The target was a bacterial small CPxCG-related zinc finger protein.

Target sequence: MHRSEAEELEQCASCGAEVAPEDRTFPISDEEVLCFACAVRRGGAFDDPHDRWSAPPDISDLVRTRP

Starting antibody Fv: VH: QVQLVQSGAEVKKPGSSVKVSCKASGYTFSNYFTSWVRQAPGQGLEYLGIILPSRNFKNYNEKFKGRVTITADKSTSTAYMELSSLRSEDTAVYYCARDPGASGGGGQPDFVWGQGTMVTVSS VL: DVVMTQSPLSLPVTLGQPASISCRSSQSLVRSNGKTYLYWFQQRPGQSPRRLIYEGSKRFSGVPDRFSGSGSGTDFTLKISRVEAEDVGVYYCMQAFDLHWTFGQGTKLEIK

This is the structural model for those sequences.
């Protein structure tokens, strides 16, 4: 597996915080995520036993309308 | 029952650092956000940053980038806020607060403030 | 950042009379789940802030029912139906719509 000389960190689409690959996030698109904190603040609920979001965060202000 | 107890007042010189502690009791500390806020004398409230220990998550007010560090020790249920390169305008009461948001958003939130820690920065 | 604006900043009130404090946000605080991310806090002289209202209108446990919150979207009001001596202090609204909390300037309530 090849990586750049420095690990690239994703940034939360809402707060800009750096997100490590192992962090729990909510995917907005192939390239954008919400960090866990922003997802929860936006109404998301994470079901730890089933390892899934049981309620989605509000991403209406972040979503592009294009397919 | 939910309680946040902060460390005592500090007097600091400009250019030094301060580390304020916030010990939680009565709840599962690591599963809730702990936020830090300050209040300069006679002024309003200003957000510093937030931590969620169970997710190793932290976020800071950009105004303080590079100067504020927020950490937690899960084994002692204690959050810490460290502010470096202190200036006289950093003189304030520093508060920690438990934010209900991390519990999944349902139910009645519980929002609890620490008693505050006075930090005085003077020559 | 969401800007929170309170009025009035100073509110002298006669004991036993009602008080009303306004808070306005620069954007709606309602999310698609229907929740309103607006809090009210009371700070008595020399004390830390104390929780009063969440979701714009809901009282936290232990808050006397003379305190009520109302409003929607961007305009919010905290009312005290009959002011008591213990109500003296500064009242803040706060948005939790974003992770970065922002507060109103505070309204200092005094007994005249």
């Amino acid at each position: 597996m090849h990586r750049s000389e420095a690990e690239e960190l994703e940034q939360c689409a809402s707060c800009g915080a750096e997100v490590a690959p192992e962090d729990r996030t909510f995917p907005i698109s192939d390239e954008e995520v919400l960090c866990f904190a922003c997802a929860v603040r936006r109404g998301g609920a994470f079901d730890d036993p089933h390892d899934r979001w049981s309620a989605p965060p509000d991403i209406s202000d972040l979503v592009r309308t294009r397919p | 029952q939910v309680q946040l107890v902060q460390s005592g007042a500090e007097v600091k010189k400009p250019g030094s650092s301060v580390k304020v502690s916030c010990k939680a009791s009565g709840y599962t500390f690591s599963n809730y956000f702990t936020s830090w806020v300050r209040q300069a004398p006679g002024q309003g409230l200003e957000y510093l940053g937030i931590i969620l220990p169970s997710r190793n998550f932290k976020n800071y007010n950009e105004k303080f980038k590079g100067r504020v560090t927020i950490t937690a020790d899960k084994s002692t249920s204690t959050a810490y806020m460290e502010l470096s390169s202190l200036r006289s305008e950093d003189t304030a009461v520093y508060y920690c607060a438990r934010d209900p948001g991390a519990s999944g958003g349902g139910g009645q939130p519980d929002f609890v403030w620490g008693q505050g820690t006075m930090v005085t920065v003077s020559s | 950042d969401v800007v929170m604006t309170q009025s009035p900043l100073s509110l002298p009130v006669t004991l036993g009379q009602p008080a009303s404090i306004s808070c306005r946000s620069s954007q709606s605080l309602v999310r698609s789940n229907g929740k309103t991310y607006l809090y009210w806090f009371q700070q008595r002289p020399g004390q830390s802030p104390r929780r009063l209202i969440y979701e714009g209108s809901k009282r936290f446990s232990g808050v006397p029912d003379r305190f009520s919150g109302s409003g929607s979207g961007t305009d919010f009001t905290l009312k005290i139906s009959r002011v008591e001596a213990e109500d003296v202090g500064v009242y803040y609204c706060m948005q939790a719509f974003d992770l970065h909390w922002t507060f109103g300037q505070g309204t200092k309530l005094e007994i005249k």

Nothing here was measured in a lab: the structures and the effects on binding were all computed predictions.

The first variant made the swap L:R31K in CDR-L1. (H: and L: mark the binder's heavy and light chains, target residues have no prefix, and each chain is numbered sequentially.) In the starting design, which served as the baseline, L:R31 formed a salt bridge with D58 and lay against both it and the like-charged R42. If this swap was made, the model predicted, the binder would bind far worse. The variant could not be placed on the target with confidence. Lysine keeps the positive charge, so the loss probably came from giving up arginine's broad, flat tip, which can stack against neighbours as well as donate hydrogen bonds. The baseline stayed as it was.

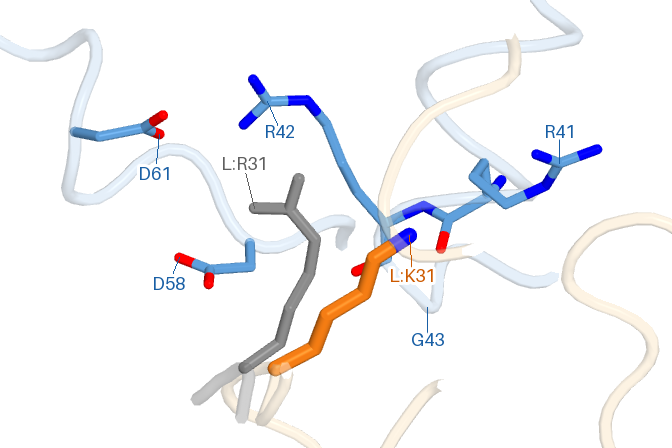
L:R31K is laid onto the earlier design's pose, with the old side chain in gray, the new one in orange, and target residues R41, R42, G43, D58 and D61 in blue. Each close-up shows one of several predicted models, with close polar atoms joined by dashes; the text counts only contacts that most of the models share.

Next came H:L52Y and H:K58Y, both in CDR-H2. H:L52 rested against F36 on a target helix, while H:K58 had no consistent partner. Once both tyrosines were in the sequence, predicted affinity was lower, and they were dropped. No reliable binding pose emerged. A tyrosine may have been too bulky beside F36, though either swap could have been responsible.

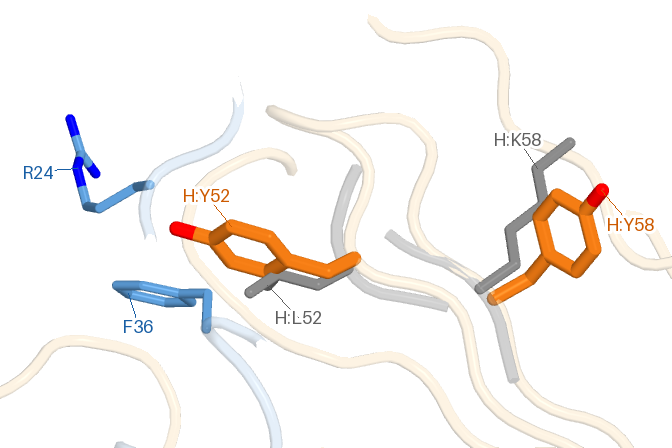
H:L52Y and H:K58Y are shown with target residues R24 and F36.

In CDR-L3, L:D98W replaced an aspartate that hydrogen-bonded to R41 through its own backbone. When it was applied, modelled binding persisted about unchanged, so the baseline kept its aspartate. Tryptophan made the same bond, which likely explained why such a different side chain was tolerated: the contact belonged to the main chain.

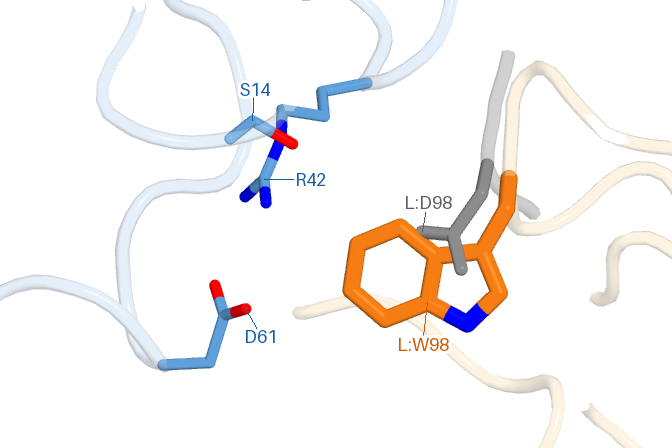
L:D98W is shown with target residues S14, R42 and D61.

Another variant paired H:R55F in CDR-H2 with H:G104D in CDR-H3. H:R55 leaned on F36 and formed a salt bridge with D48, but also sat near the positive charge of R24. H:G104 only grazed G44. Introduced into this binder, the pair was a large predicted setback and was discarded. The model found no convincing arrangement for the complex. Losing the salt bridge could have hurt, as could replacing a flexible loop glycine with a charged residue, and the two effects could not be separated.

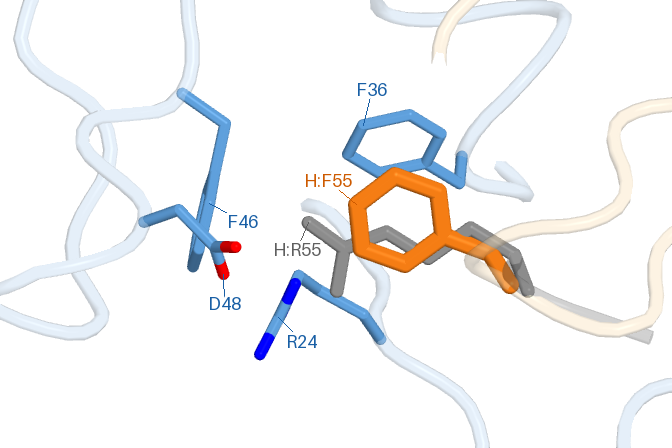
H:R55F is shown with target residues R24, F36, F46 and D48.

L:Y37F changed a CDR-L1 tyrosine that hydrogen-bonded to the backbone of R41. If phenylalanine took its place, the binder was expected to bind far worse, so the tyrosine stayed. The variant's position on the target was uncertain. Because phenylalanine keeps the ring and lacks only the hydroxyl, the missing hydrogen bond was the likeliest cause.

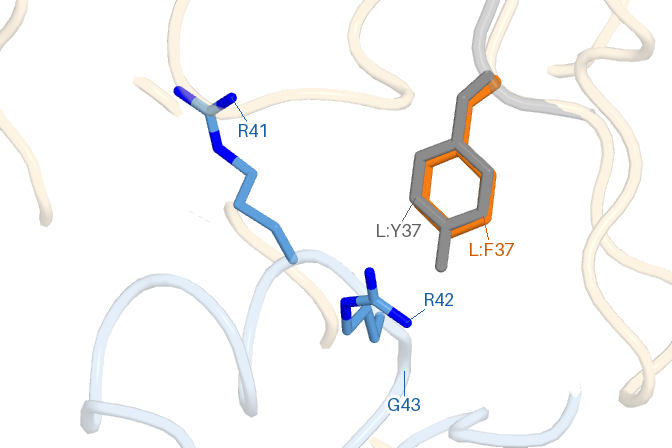
L:Y37F is shown with target residues R41, R42 and G43.

L:Y37Q changed the same tyrosine, this time alongside H:N59Q at a CDR-H2 residue in faint contact with C15. Once both glutamines were in the sequence, computed affinity was far lower, and neither was kept. Again there was no trustworthy structure to inspect. Glutamine can donate a hydrogen bond, but it is shorter and floppier than tyrosine and may not have reached the R41 backbone. H:N59Q could also have contributed.

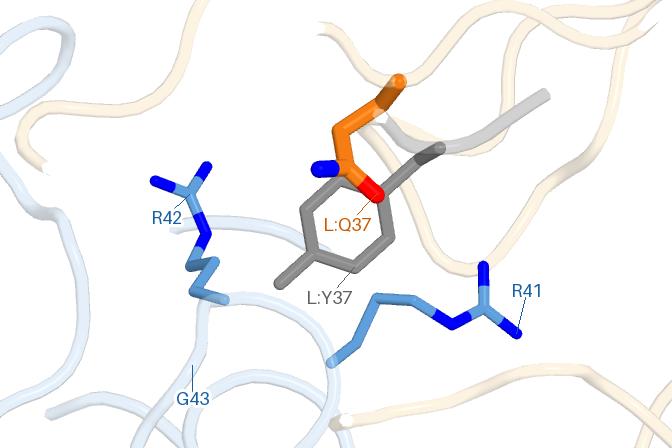
L:Y37Q is shown with target residues R41, R42 and G43.

The next variant combined H:R55E with H:S103V. H:R55 was the arginine that contacted F36 and D48 close to R24, and H:S103 in CDR-H3 had no lasting contact. When these swaps were applied, predicted binding strengthened, and the variant became the baseline. H:E55 gave up the salt bridge to D48 for one to R24 while staying against F36, which H:V103 now touched too. Elsewhere, H:L52 shifted from F36 to A37, and L:L99 lost contact with C15 and A37. Turning repulsion from R24 into attraction was a plausible source of the gain, though the valine may have shared in it.

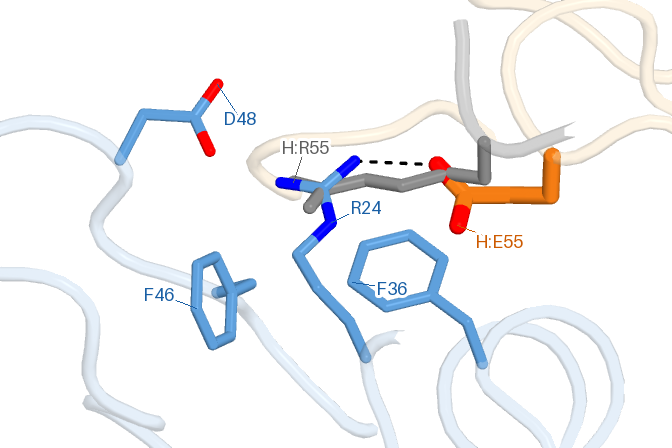
H:R55E is shown with target residues R24, F36, F46 and D48.

From there, H:V103P and L:R31G replaced the valine on F36 and the arginine that met R42 and D58. Introduced together, they were a severe setback for modelled binding, and the baseline held. No dependable pose was found. Glycine removed the whole side chain that had reached D58, so the result fitted the earlier loss with lysine, but proline might also have distorted CDR-H3.

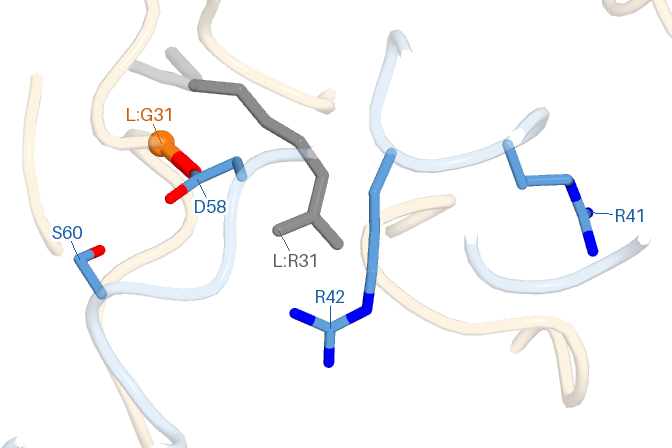
L:R31G is shown with target residues R41, R42, D58 and S60.

H:V103N was then tried with L:W101L. The valine sat against F36, and the CDR-L3 tryptophan just brushed R41. If both swaps were made, the binder was predicted to bind better, and both went into the baseline. H:N103 had no stable target contact in this structure, and L:L101 was as marginal to R41 as the tryptophan had been. However, H:L52 regained F36 and L:L99 regained C15. The swapped residues' own contacts did not explain the improvement, which may have come from the surrounding loops settling differently.

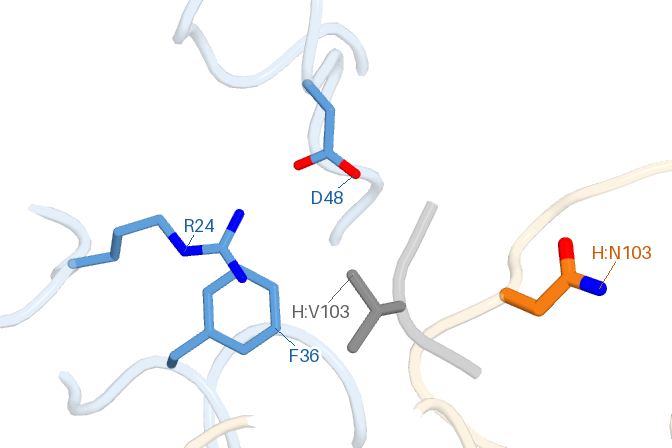
H:V103N is shown with target residues R24, F36 and D48.

H:P100Q replaced a CDR-H3 proline that made only glancing contact with R41. Once it was in the sequence, predicted affinity was higher, and this variant became the baseline. The glutamine lay along R41 and hydrogen-bonded to it, while L:L99 let go of C15 again. As a lone swap, it could be credited with the gain, probably because the longer side chain reached an arginine that proline had hardly engaged.

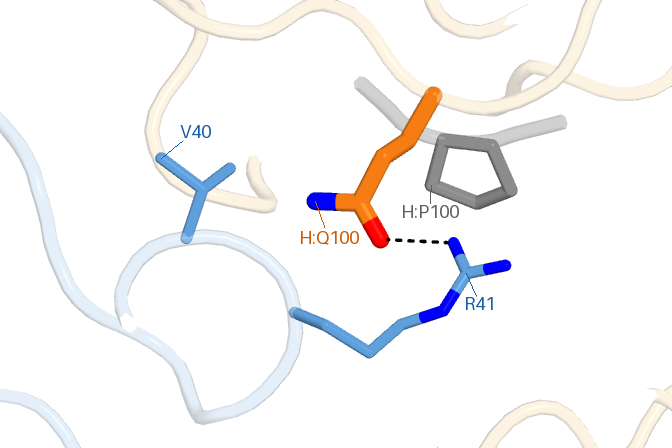
H:P100Q is shown with target residues V40 and R41.

H:F33L and L:D98T followed. H:F33 in CDR-H1 covered A37 and V40 on the target helix, and L:D98 made its backbone bond to R41. When the pair was applied, computed binding stayed about level, and the baseline was retained. The leucine only skimmed A37 and R41, but H:N59 settled against C15, L:Y37 pressed on R41, and H:Q100 gained a hydrogen bond to the V40 backbone. These additions may have offset the lost ring. Threonine preserved the backbone bond to R41, just as tryptophan had.

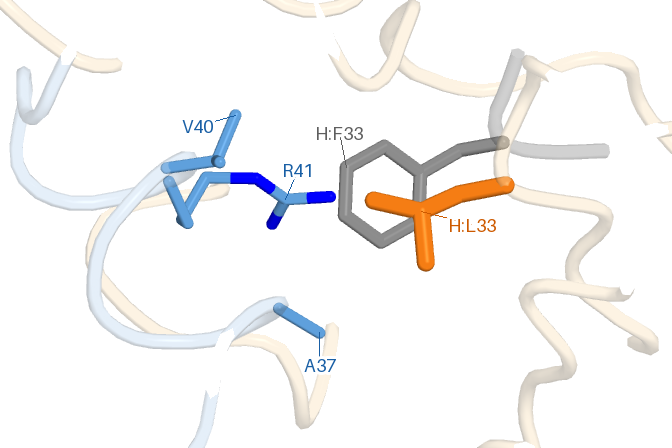
H:F33L is shown with target residues A37, V40 and R41.

H:Q100M exchanged the glutamine that flanked and hydrogen-bonded to R41 for a nonpolar residue of similar length. Introduced into this binder, it was a roughly neutral change for predicted binding, so glutamine remained. Methionine lost the hydrogen bond but nestled against both V40 and R41, and L:R31 picked up a salt bridge with D61. This suggested that reach and close fit at H:100 could serve about as well as the hydrogen bond.

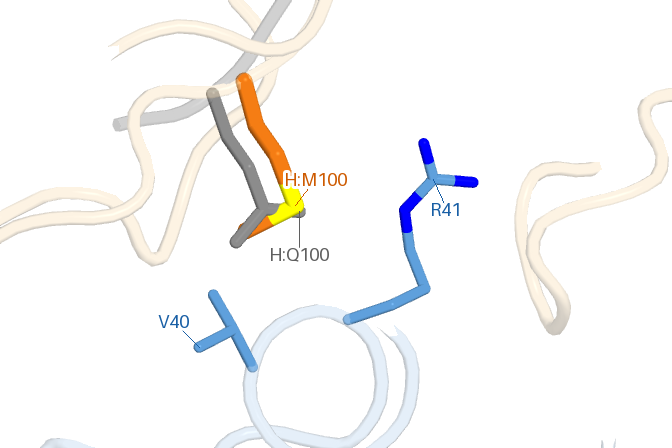
H:Q100M is shown with target residues V40 and R41.

Another variant joined H:F57V to H:D99Q. The ring of H:F57 in CDR-H2 spanned C15, C35 and A37, while H:D99 in CDR-H3 formed a salt bridge with R41. If these swaps were made, the binder was expected to bind far worse, and they were set aside. Valine reached only A37, and glutamine reduced the salt bridge to a hydrogen bond. A new salt bridge from L:R31 to D61 and packing of L:Y37 against R41 evidently did not compensate. Both the smaller nonpolar footprint and the lost charge pairing were plausible causes.

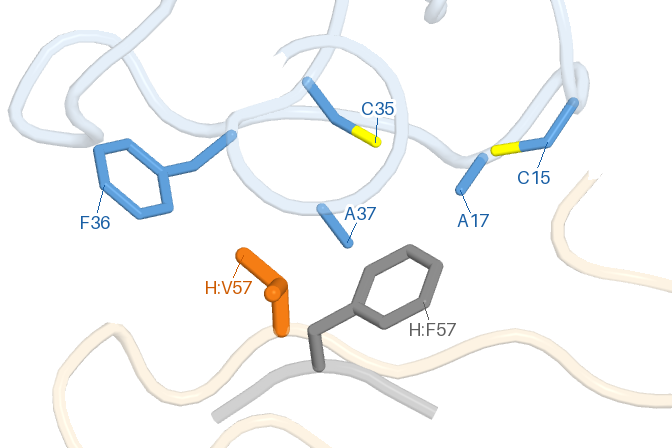
H:F57V is shown with target residues C15, A17, C35, F36 and A37.

H:F57Q and L:R31Y replaced that same ring and the arginine beside R42 and D58. Once they were in the sequence, modelled affinity was lower, leaving the baseline unchanged. H:Q57 touched F36 in place of C15, C35 and A37. L:Y31 lay against R41, R42 and D58 but could form no salt bridge. Either loss might have explained the decline. Unlike the variants with lysine or glycine at L:31, this one kept a defined pose, hinting that a large, flat side chain could do part of arginine's job.

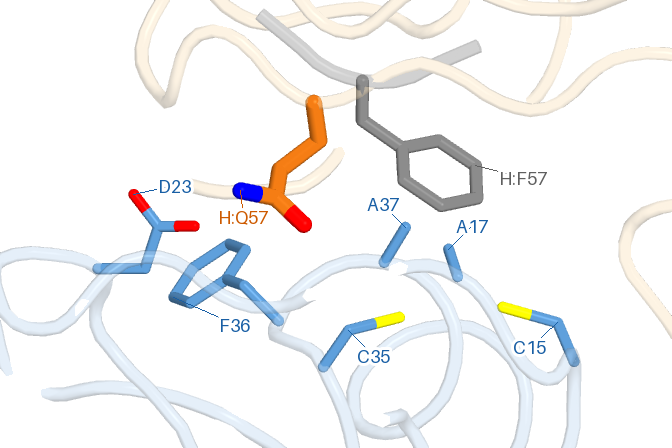
H:F57Q is shown with target residues C15, A17, D23, C35, F36 and A37.

H:F57I came with H:G101W, changing the ring over C15, C35 and A37 and a CDR-H3 glycine at the fringe of V40. When these were applied, the predicted hold on the target weakened, and neither was carried forward. Isoleucine contacted F36 instead of the original patch, and tryptophan, for all its size, still scarcely met V40. Being nonpolar was apparently not enough to cover that patch from H:57, although the tryptophan may have carried its own cost.

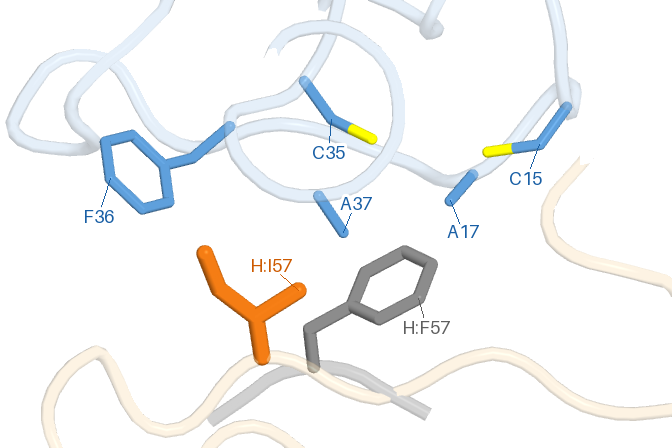
H:F57I is shown with target residues C15, A17, C35, F36 and A37.

The best design overall was therefore the baseline established by H:P100Q. It differed from the start by H:R55E, H:P100Q, H:S103N and L:W101L, and it was predicted to bind far better, with moderate confidence in the modelled interface.

Final design: VH: QVQLVQSGAEVKKPGSSVKVSCKASGYTFSNYFTSWVRQAPGQGLEYLGIILPSENFKNYNEKFKGRVTITADKSTSTAYMELSSLRSEDTAVYYCARDQGANGGGGQPDFVWGQGTMVTVSS VL: DVVMTQSPLSLPVTLGQPASISCRSSQSLVRSNGKTYLYWFQQRPGQSPRRLIYEGSKRFSGVPDRFSGSGSGTDFTLKISRVEAEDVGVYYCMQAFDLHLTFGQGTKLEIK

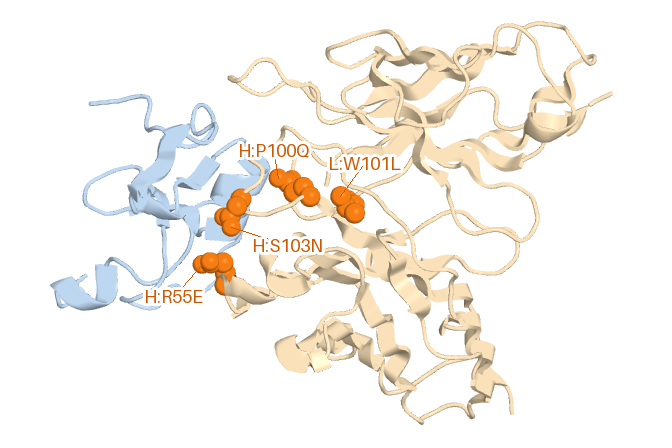
The whole final complex is shown with the target in pale blue, the binder in pale orange, and the side chains that differ from the start as orange spheres.

Taken together, the predictions favored a binder that surrounded the target's helical residue R41. That meant an acid at H:99 for the salt bridge, a long side chain such as glutamine or methionine at H:100, and leucine at L:99 against C38 and R41. L:98 contributed through its backbone and accepted aspartate, tryptophan or threonine.

Over the neighbouring nonpolar surface, they favored phenylalanine at H:57 across C15, C35 and A37, and leucine at H:52 on F36. Phenylalanine at H:33 covered A37 and V40, though leucine was tolerated there. Around this core, the preferred residues complemented the target's charges: glutamate at H:55 for R24, and arginine at L:31 for D58, supported by a backbone hydrogen bond from L:S32. In the final model, H:N103 also hydrogen-bonded to D48.

The clearest things to avoid were the seemingly mild swaps L:R31K and L:Y37F, each a large predicted loss by itself, even though the tyrosine's hydrogen bond was not among the final model's steady contacts. More tentatively, since the evidence came from paired swaps, the predictions argued against removing the ring at H:57, neutralizing H:99 or adding bulk at H:52.